Design review of a minibinder against an ECF sigma factor

The target is an RNA polymerase sigma-70 factor of the ECF subfamily from Actinomycetes, possibly a single domain: MEESEAWQQALRGDGEAFGHVFDQHSDRVYRHACRLVDSRSDAEDVTAAAFLELWRLRRRVRLVNGSVLPWLLVTASNVARNQRRATRRYRALLDRLPRSPESIQPDDGISEDLLEGLRSLSTPDLHLLCLVVLEGYQVAEAAELLGLSATAARSRLHRARARVREVAHATQVAIEEGS

The starting binder has 63 residues: MKERRRFRFFFRMWRNVLEMYFEMLSTSDPEIKKKLYEEYLDLKELLIALIDREEERIAFERR

Predicted structure:
């Protein structure tokens, strides 16, 4: 079943058809979430929340090239930022208790410098960089989704790339100078 | 392996839906409470459909 057909059936309330949409995109949304949060457990939470939001808001979702994936990626970024704030508050409470939190190990080639750069961006700049640079969407497609003119999107993307390089360079220098 | 990851996603979705249910219980405004309950029921039915679909897939693949 093509994604656009499954999505039309899901818009009418068909949970089985939504299952096809979930199957098509869940792994990619999960990998995206892993770029933005500190643990696989948090990335699983972000992924789950993004798909629930997709279902809840389905009539307001705008497709790009017949796909909901760009919307899911934007939504996952928003959820991740909100979850990180809630998680820090929760972790601060847990730090008063005597126990050892389990840490997550990096499992692919995404550099810590890139992750820090992504985390430092404003939300609109993060969406734009993720859609265009990391996921390969056309700037015009990303601009339309984000409510920007193509000219504004190109200008913002240029600055976002420069900022990520600047943050990545500063982080690398700090690592080389010490812990 | 993929089956365990999908199950973890469904478990996380159930957690989110239950949190909405508890938010509904703690809300005193009757209009907001009603909207949260309707949203909860809609999401619960989606999750049941997704789980049933996954159980049917597992049963078919094991034949």
């Amino acid at each position: 079943m093509e994604e656009s057909e499954a999505w039309q059936q899901a818009l009418r309330g068909d949970g089985e058809a939504f299952g096809h949409v979930f199957d098509q995109h869940s792994d990619r949304v999960y990998r995206h979430a892993c770029r933005l949060v500190d643990s696989r457990s948090d990335a699983e939470d972000v992924t789950a929340a993004a798909f629930l939001e997709l279902w809840r808001l389905r009539r307001r979702v705008r497709l790009v090239n017949g796909s909901v994936l760009p919307w899911l990626l934007v939504t996952a970024s928003n959820v991740a930022r909100n979850q990180r704030r809630a998680t820090r508050r929760y972790r601060a409470l847990l730090d008063r208790l005597p126990r050892s939190p389990e840490s997550i190990q990096p499992d692919d080639g995404i550099s810590e410098d890139l992750l820090e750069g992504l985390r430092s961006l404003s939300t609109p700049d993060l969406h734009l960089l993720c859609l265009v640079v990391l996921e390969g969407y056309q700037v015009a497609e990303a601009a339309e989704l984000l409510g920007l003119s193509a000219t504004a999107a190109r200008s913002r993307l240029h600055r976002a790339r420069a900022r990520v390089r600047e943050v990545a360079h500063a982080t690398q220098v700090a690592i080389e100078e010490g812990s | 392996m993929k089956e365990r990851r999908r199950f973890r996603f469904f478990f996380r979705m159930w957690r989110n839906v239950l949190e909405m249910y508890f938010e509904m219980l703690s809300t005193s405004d009757p209009e907001i409470k009603k909207k949260l309950y309707e949203e909860y029921l809609d999401l619960k039915e989606l999750l049941i459909a997704l789980i049933d679909r996954e159980e049917e897939r597992i049963a078919f693949e094991r034949r």

The site is helical. Its hydrophobic middle includes target Phe18, Phe22, Ala48, Leu52 and Trp55, bordered by acidic Glu16, Asp23, Asp27, Glu44 and Asp45 and by basic Arg56 and Arg58. Two binder helices lie across it. All structures and binding effects here are predictions from evaluating modelled interfaces, not measurements. Each candidate is compared with the parent, the best design so far.

The first candidate carries p.Arg53Asn in binder helix 2, where the arginine packs against target Glu16, Gly19 and His20, forms salt bridges with Glu16 and Asp23, and hydrogen-bonds to His20. Predicted affinity is lower. Asparagine touches only Glu16, and the binder shifts, picking up contacts elsewhere. A short, neutral side chain probably cannot span this acidic patch.

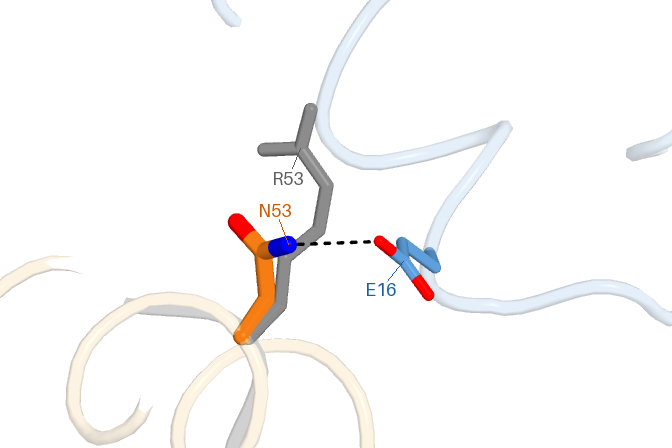
Binder p.Arg53Asn near target Glu16, with the old binder laid onto the new pose, the old side chain gray, the new one orange and target residues blue. Here and below, any dashes link polar atoms that lie close in one sampled model; some don't hold up in repeat predictions, and the text doesn't count them.

Also in helix 2, p.Leu50Tyr replaces a leucine resting on target Phe18. Predicted affinity is much lower. No reliable pose emerges, so the cause is uncertain, but a large ring with a polar tip may not fit the leucine's space.

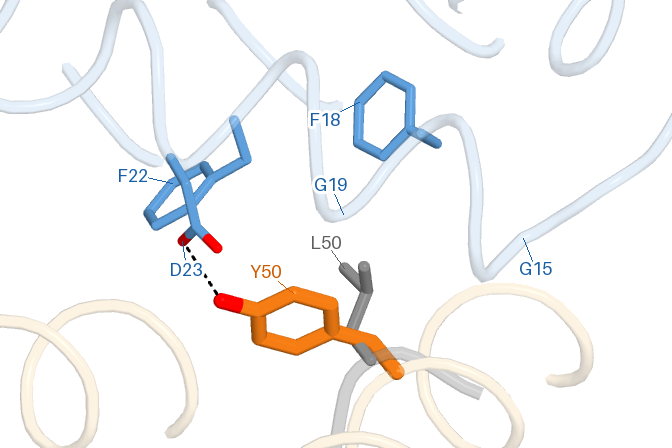
Binder p.Leu50Tyr with target Gly15, Phe18, Gly19, Phe22 and Asp23.

The next candidate combines p.Arg12Lys and p.Phe60Ala. In helix 1, Arg12 hydrogen-bonds to target Ser41 and pairs with Glu44 and Asp45, while Phe60 in helix 2 has no consistent target contact. The pair gives higher predicted affinity and becomes the parent. In a shifted pose, lysine keeps the Ser41 bond and Asp45 salt bridge but drops the Glu44 bridge, and Ala60 makes no steady contact. These contacts do not explain the gain, and neither mutation can be credited alone.

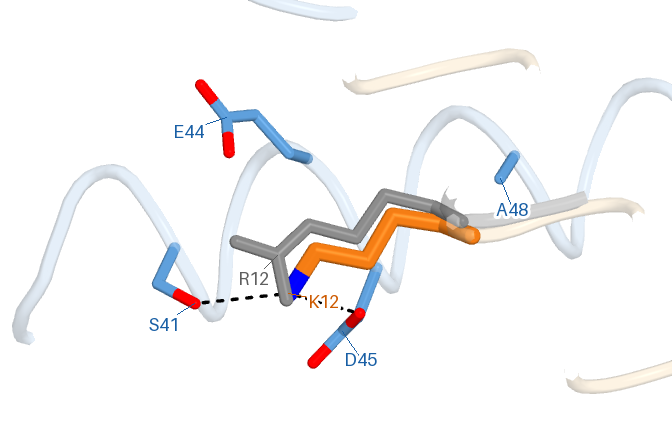
Binder p.Arg12Lys with target Ser41, Glu44, Asp45 and Ala48.

In helix 1, p.Met13Phe and p.Asn16Tyr come together. Met13 lies against target Phe22, Ala48 and Leu52, and Asn16 against Leu52. Affinity is predicted to be far lower. Both rings touch Leu52, but the binder moves, its residues 10 and 13 lose target Phe22, and its Arg53 loses the Glu16 salt bridge. The added bulk may disturb how the helix sits.

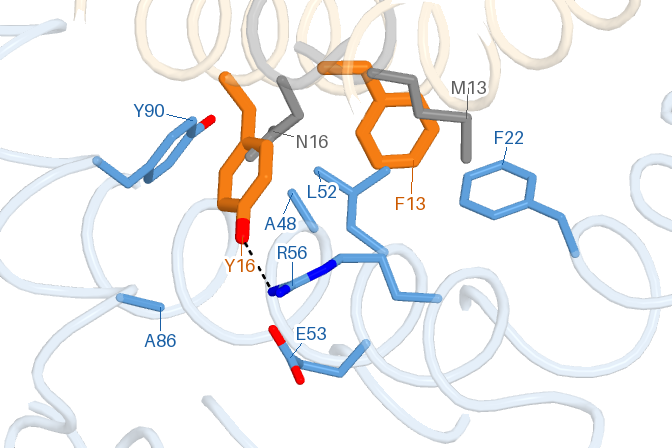
Binder p.Met13Phe and p.Asn16Tyr with target Phe22, Ala48, Leu52, Glu53, Arg56, Ala86 and Tyr90.

The single mutation p.Asn16Ile changes that same asparagine beside target Leu52. Predicted affinity is higher, and the mutation is carried forward. Isoleucine reaches target Ala48 and Ala49 as well as Leu52, while binder Arg6 trades an Asp23 salt bridge for packing on target Phe22. A compact hydrocarbon likely suits this nonpolar surface better than an amide.

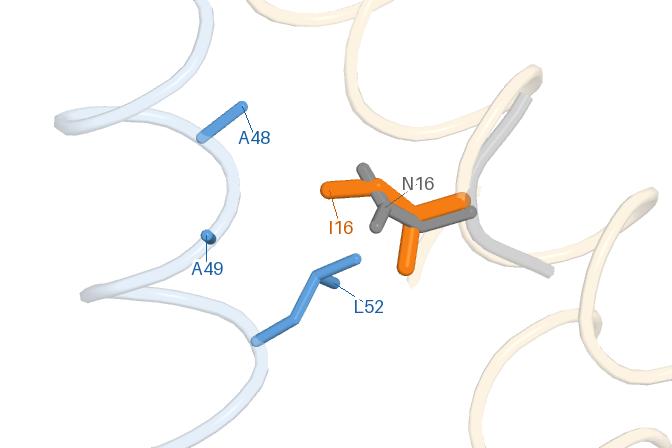
Binder p.Asn16Ile with target Ala48, Ala49 and Leu52.

Another candidate pairs p.Lys12Glu with p.Leu46Met. Lys12 engages target Ser41, Glu44 and Asp45, and Leu46 in helix 2 packs against Gly15, Phe18 and Trp55. The result is a far lower predicted affinity. The pose changes, glutamate loses the hydrogen bond and salt bridge, and methionine loses Gly15. Repulsion between the new glutamate and nearby target Asp45 is a plausible cause, though the methionine may contribute.

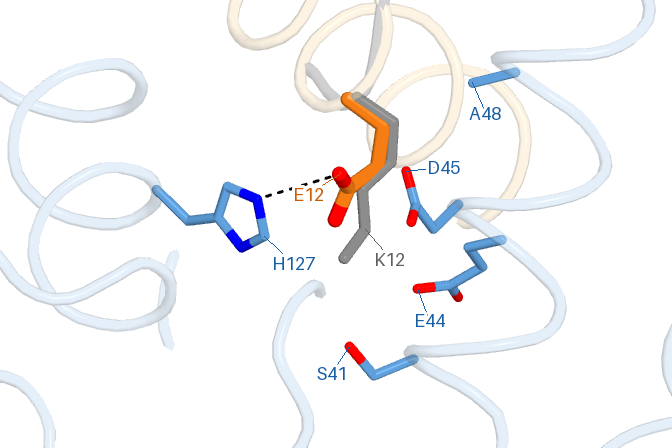
Binder p.Lys12Glu with target Ser41, Glu44, Asp45, Ala48 and His127, the old binder laid onto the new pose.

The mutations p.Phe10Gly and p.Asp42Asn affect one helix each. Phe10 packs against target Phe22, while Asp42 touches and hydrogen-bonds to Trp55 and pairs with Arg58. Predicted affinity ends up much lower. The model cannot place this binder confidently. Glycine removes an aromatic contact and tends to destabilize helices, and asparagine removes a charge, so either could be responsible.

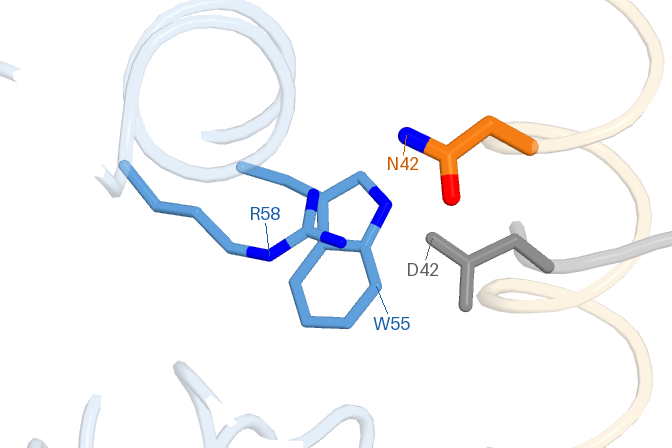
Binder p.Asp42Asn with target Trp55 and Arg58.

With p.Glu56Arg, the charge is reversed at a helix 2 position that has no regular contact with the target. Predicted affinity is essentially unchanged, and the parent stays. The arginine does form a salt bridge with target Glu16, but an exposed ion pair may be worth little in competition with water.

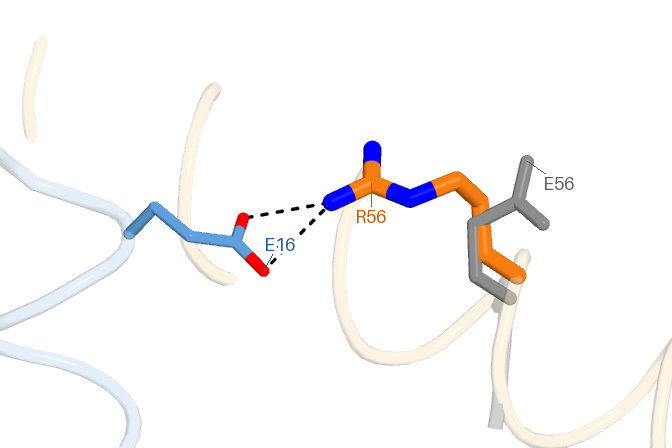
Binder p.Glu56Arg with target Glu16.

In helix 2, p.Glu39Ala accompanies p.Arg53Ile. Glu39 pairs with target Arg56, and Arg53 bridges Glu16 and Asp23 while hydrogen-bonding to His20 and the Gly19 backbone. This candidate has a much lower predicted affinity. There is no dependable pose to inspect. Neither replacement can form those polar bonds, and the earlier asparagine result suggests that losing Arg53 accounts for at least part of the drop.

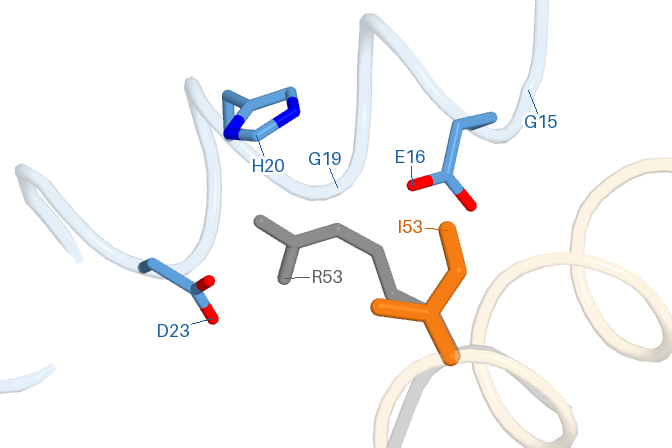
Binder p.Arg53Ile with target Gly15, Glu16, Gly19, His20 and Asp23, the variant laid onto the earlier design's pose.

On its own, p.Glu39Leu replaces the glutamate paired with target Arg56. Predicted affinity is far lower. Leucine still lies against Arg56 but cannot balance its charge, which suggests that this position needs an acid more than it needs packing.

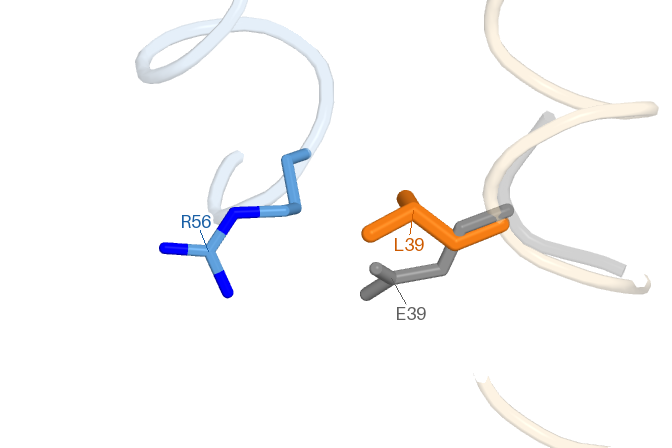
Binder p.Glu39Leu with target Arg56.

Now p.Met13Phe appears alone, replacing the methionine that contacts target Phe22, Ala48 and Leu52. The prediction is for much lower affinity. The ring keeps all three contacts and adds Phe51, but the binder shifts and its Phe9 loses target Ser26. A flexible methionine probably fits here better than a rigid ring. This mutation may also explain the earlier double mutant, leaving the effect of Tyr16 unknown.

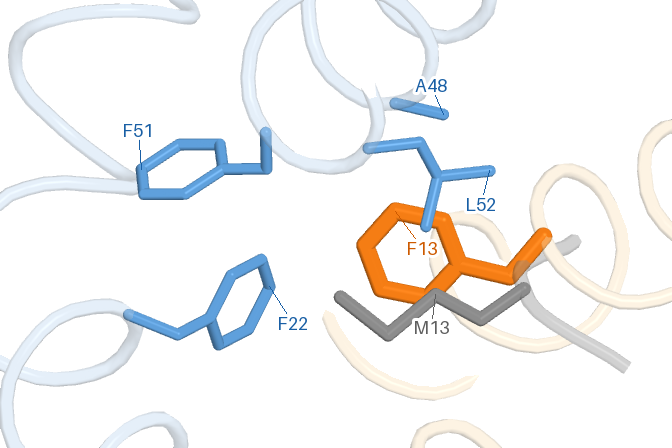
Binder p.Met13Phe with target Phe22, Ala48, Phe51 and Leu52.

In helix 2, p.Arg57Lys exchanges the arginine paired with target Asp23 for another base. Predicted affinity holds about level, so the parent is retained. Lysine preserves the salt bridge, and binder Lys2 and Arg6 gain bridges to Asp27 and Asp23, respectively. Either positive side chain seems adequate at position 57.

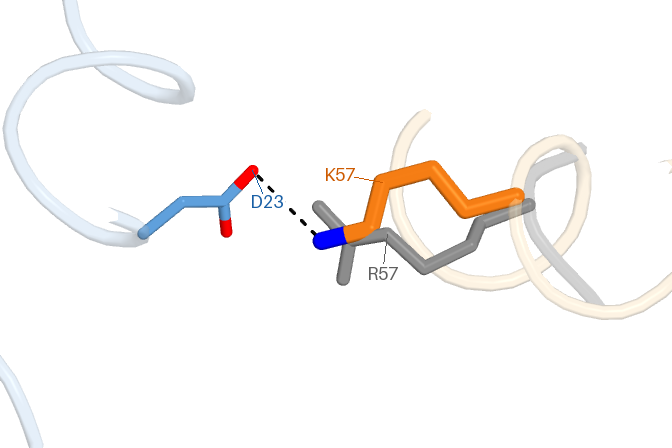
Binder p.Arg57Lys with target Asp23.

In helix 1, p.Phe9Ile replaces a ring that touches target Phe22, Ser26, Tyr30, Glu44 and Thr47. The candidate shows higher predicted affinity and takes over as parent. Isoleucine gives up Ser26 and Tyr30, keeps the others and adds Ala48. Binder Lys2 now engages target Asp27, and binder Arg5 packs against Glu44. The smaller side chain may let the helix settle more snugly.

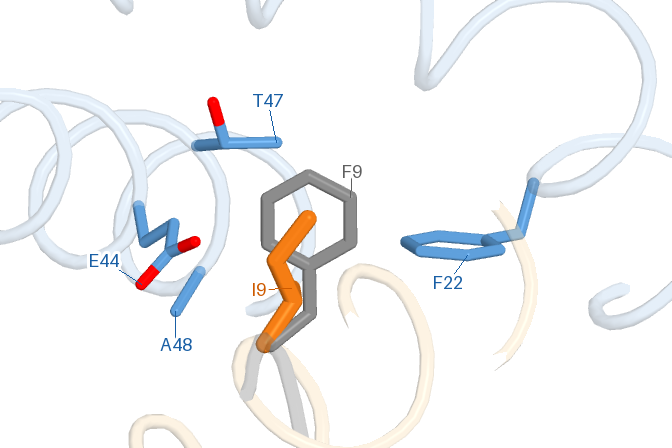
Binder p.Phe9Ile with target Phe22, Glu44, Thr47 and Ala48, the old binder laid onto the new pose.

The mutation p.Leu43Tyr enlarges a helix 2 residue that only grazes target Leu52 and Trp55. Little changes in predicted affinity, and the parent stands. Tyrosine packs against Leu52, Trp55 and Arg56, but binder Glu39 loses its salt bridge to that arginine and binder Lys12 its packing on Ser41. The gains and losses may cancel.

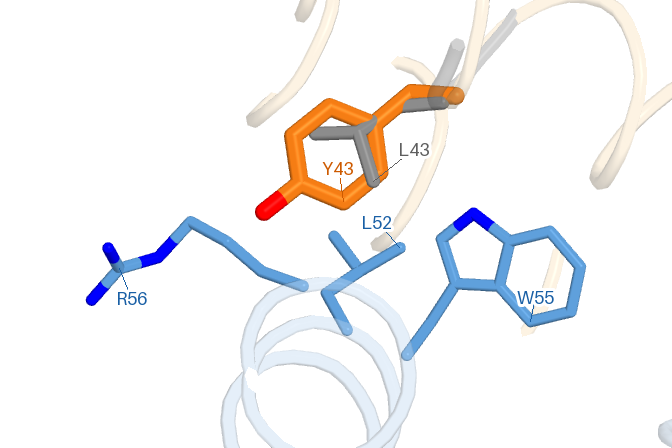
Binder p.Leu43Tyr with target Leu52, Trp55 and Arg56.

In binder helix 1, p.Phe22Trp alters a residue with no lasting target contact. Predicted affinity is similar, and the mutation is not kept. Although the pose moves, tryptophan finds no steady contact either, which probably explains the indifference.

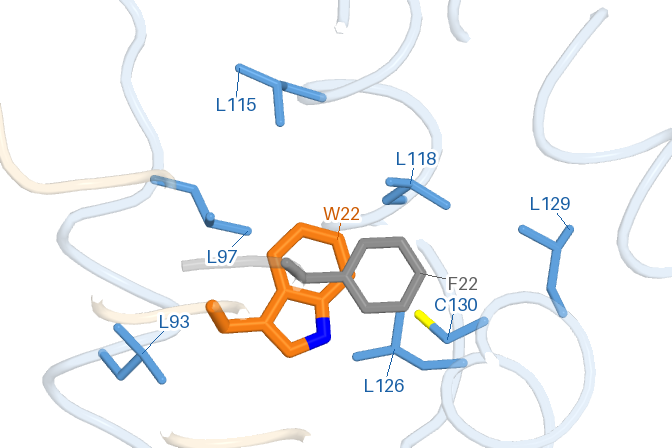
Binder p.Phe22Trp with target Leu93, Leu97, Leu115, Leu118, Leu126, Leu129 and Cys130.

Near the start of helix 1, p.Lys2Arg replaces a lysine that packs against and pairs with target Asp27. Predicted affinity stays about the same, leaving the parent in place. Arginine loses the packing but keeps the salt bridge in a shifted pose, so the charge likely matters more than its carrier.

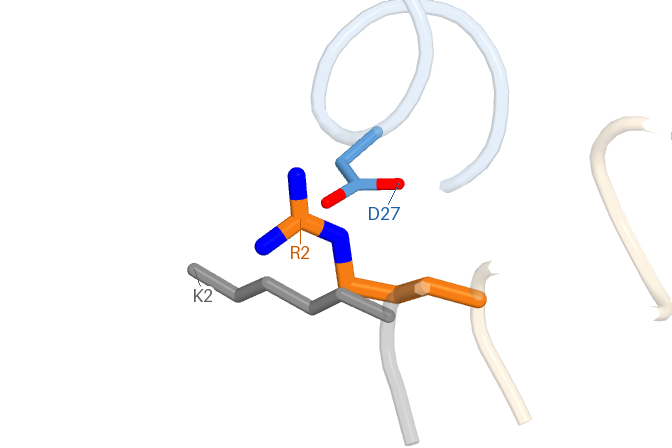
Binder p.Lys2Arg with target Asp27.

The best design carries p.Phe9Ile, p.Arg12Lys, p.Asn16Ile and p.Phe60Ala. Its interface is modelled with confidence, and its predicted affinity is much higher than that of the starting binder.

Its sequence is: MKERRRFRIFFKMWRIVLEMYFEMLSTSDPEIKKKLYEEYLDLKELLIALIDREEERIAAERR

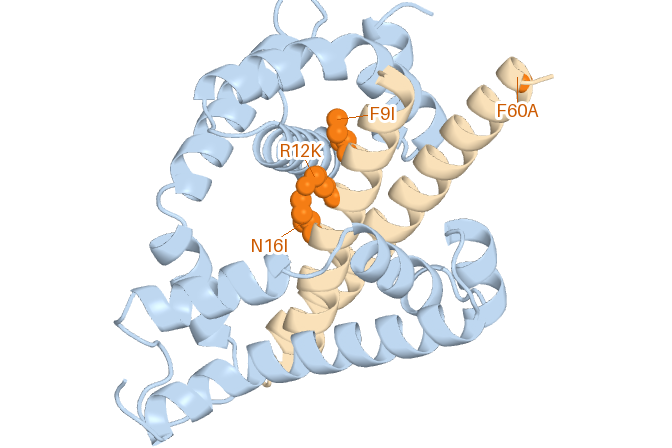
The whole final complex, with the target pale blue, the binder pale orange and side chains that differ from the start as orange spheres.

For this target, the predictions favor moderately sized nonpolar side chains in the middle of the interface: binder Ile9, Met13 and Ile16 over target Phe22, Ala48 and Leu52, and binder Leu50 on target Phe18. Around them they favor matched charges, most clearly binder Glu39 against target Arg56 and binder Arg53 reaching target Glu16, His20 and Asp23. Lysine and arginine both serve at binder positions 2 and 57. Binder Phe10, Lys12, Asp42 and Leu46 also look worth keeping, though they are changed only in paired mutations.

The predictions argue against the aromatic rings tried at binder positions 13 and 50, against neutral replacements at 39 and 53, and, less certainly, against an acid facing target Asp45. Extra contacts from binder positions 43 and 56 bring no clear predicted benefit, so fit and charge pairing look like better guides than added contact alone.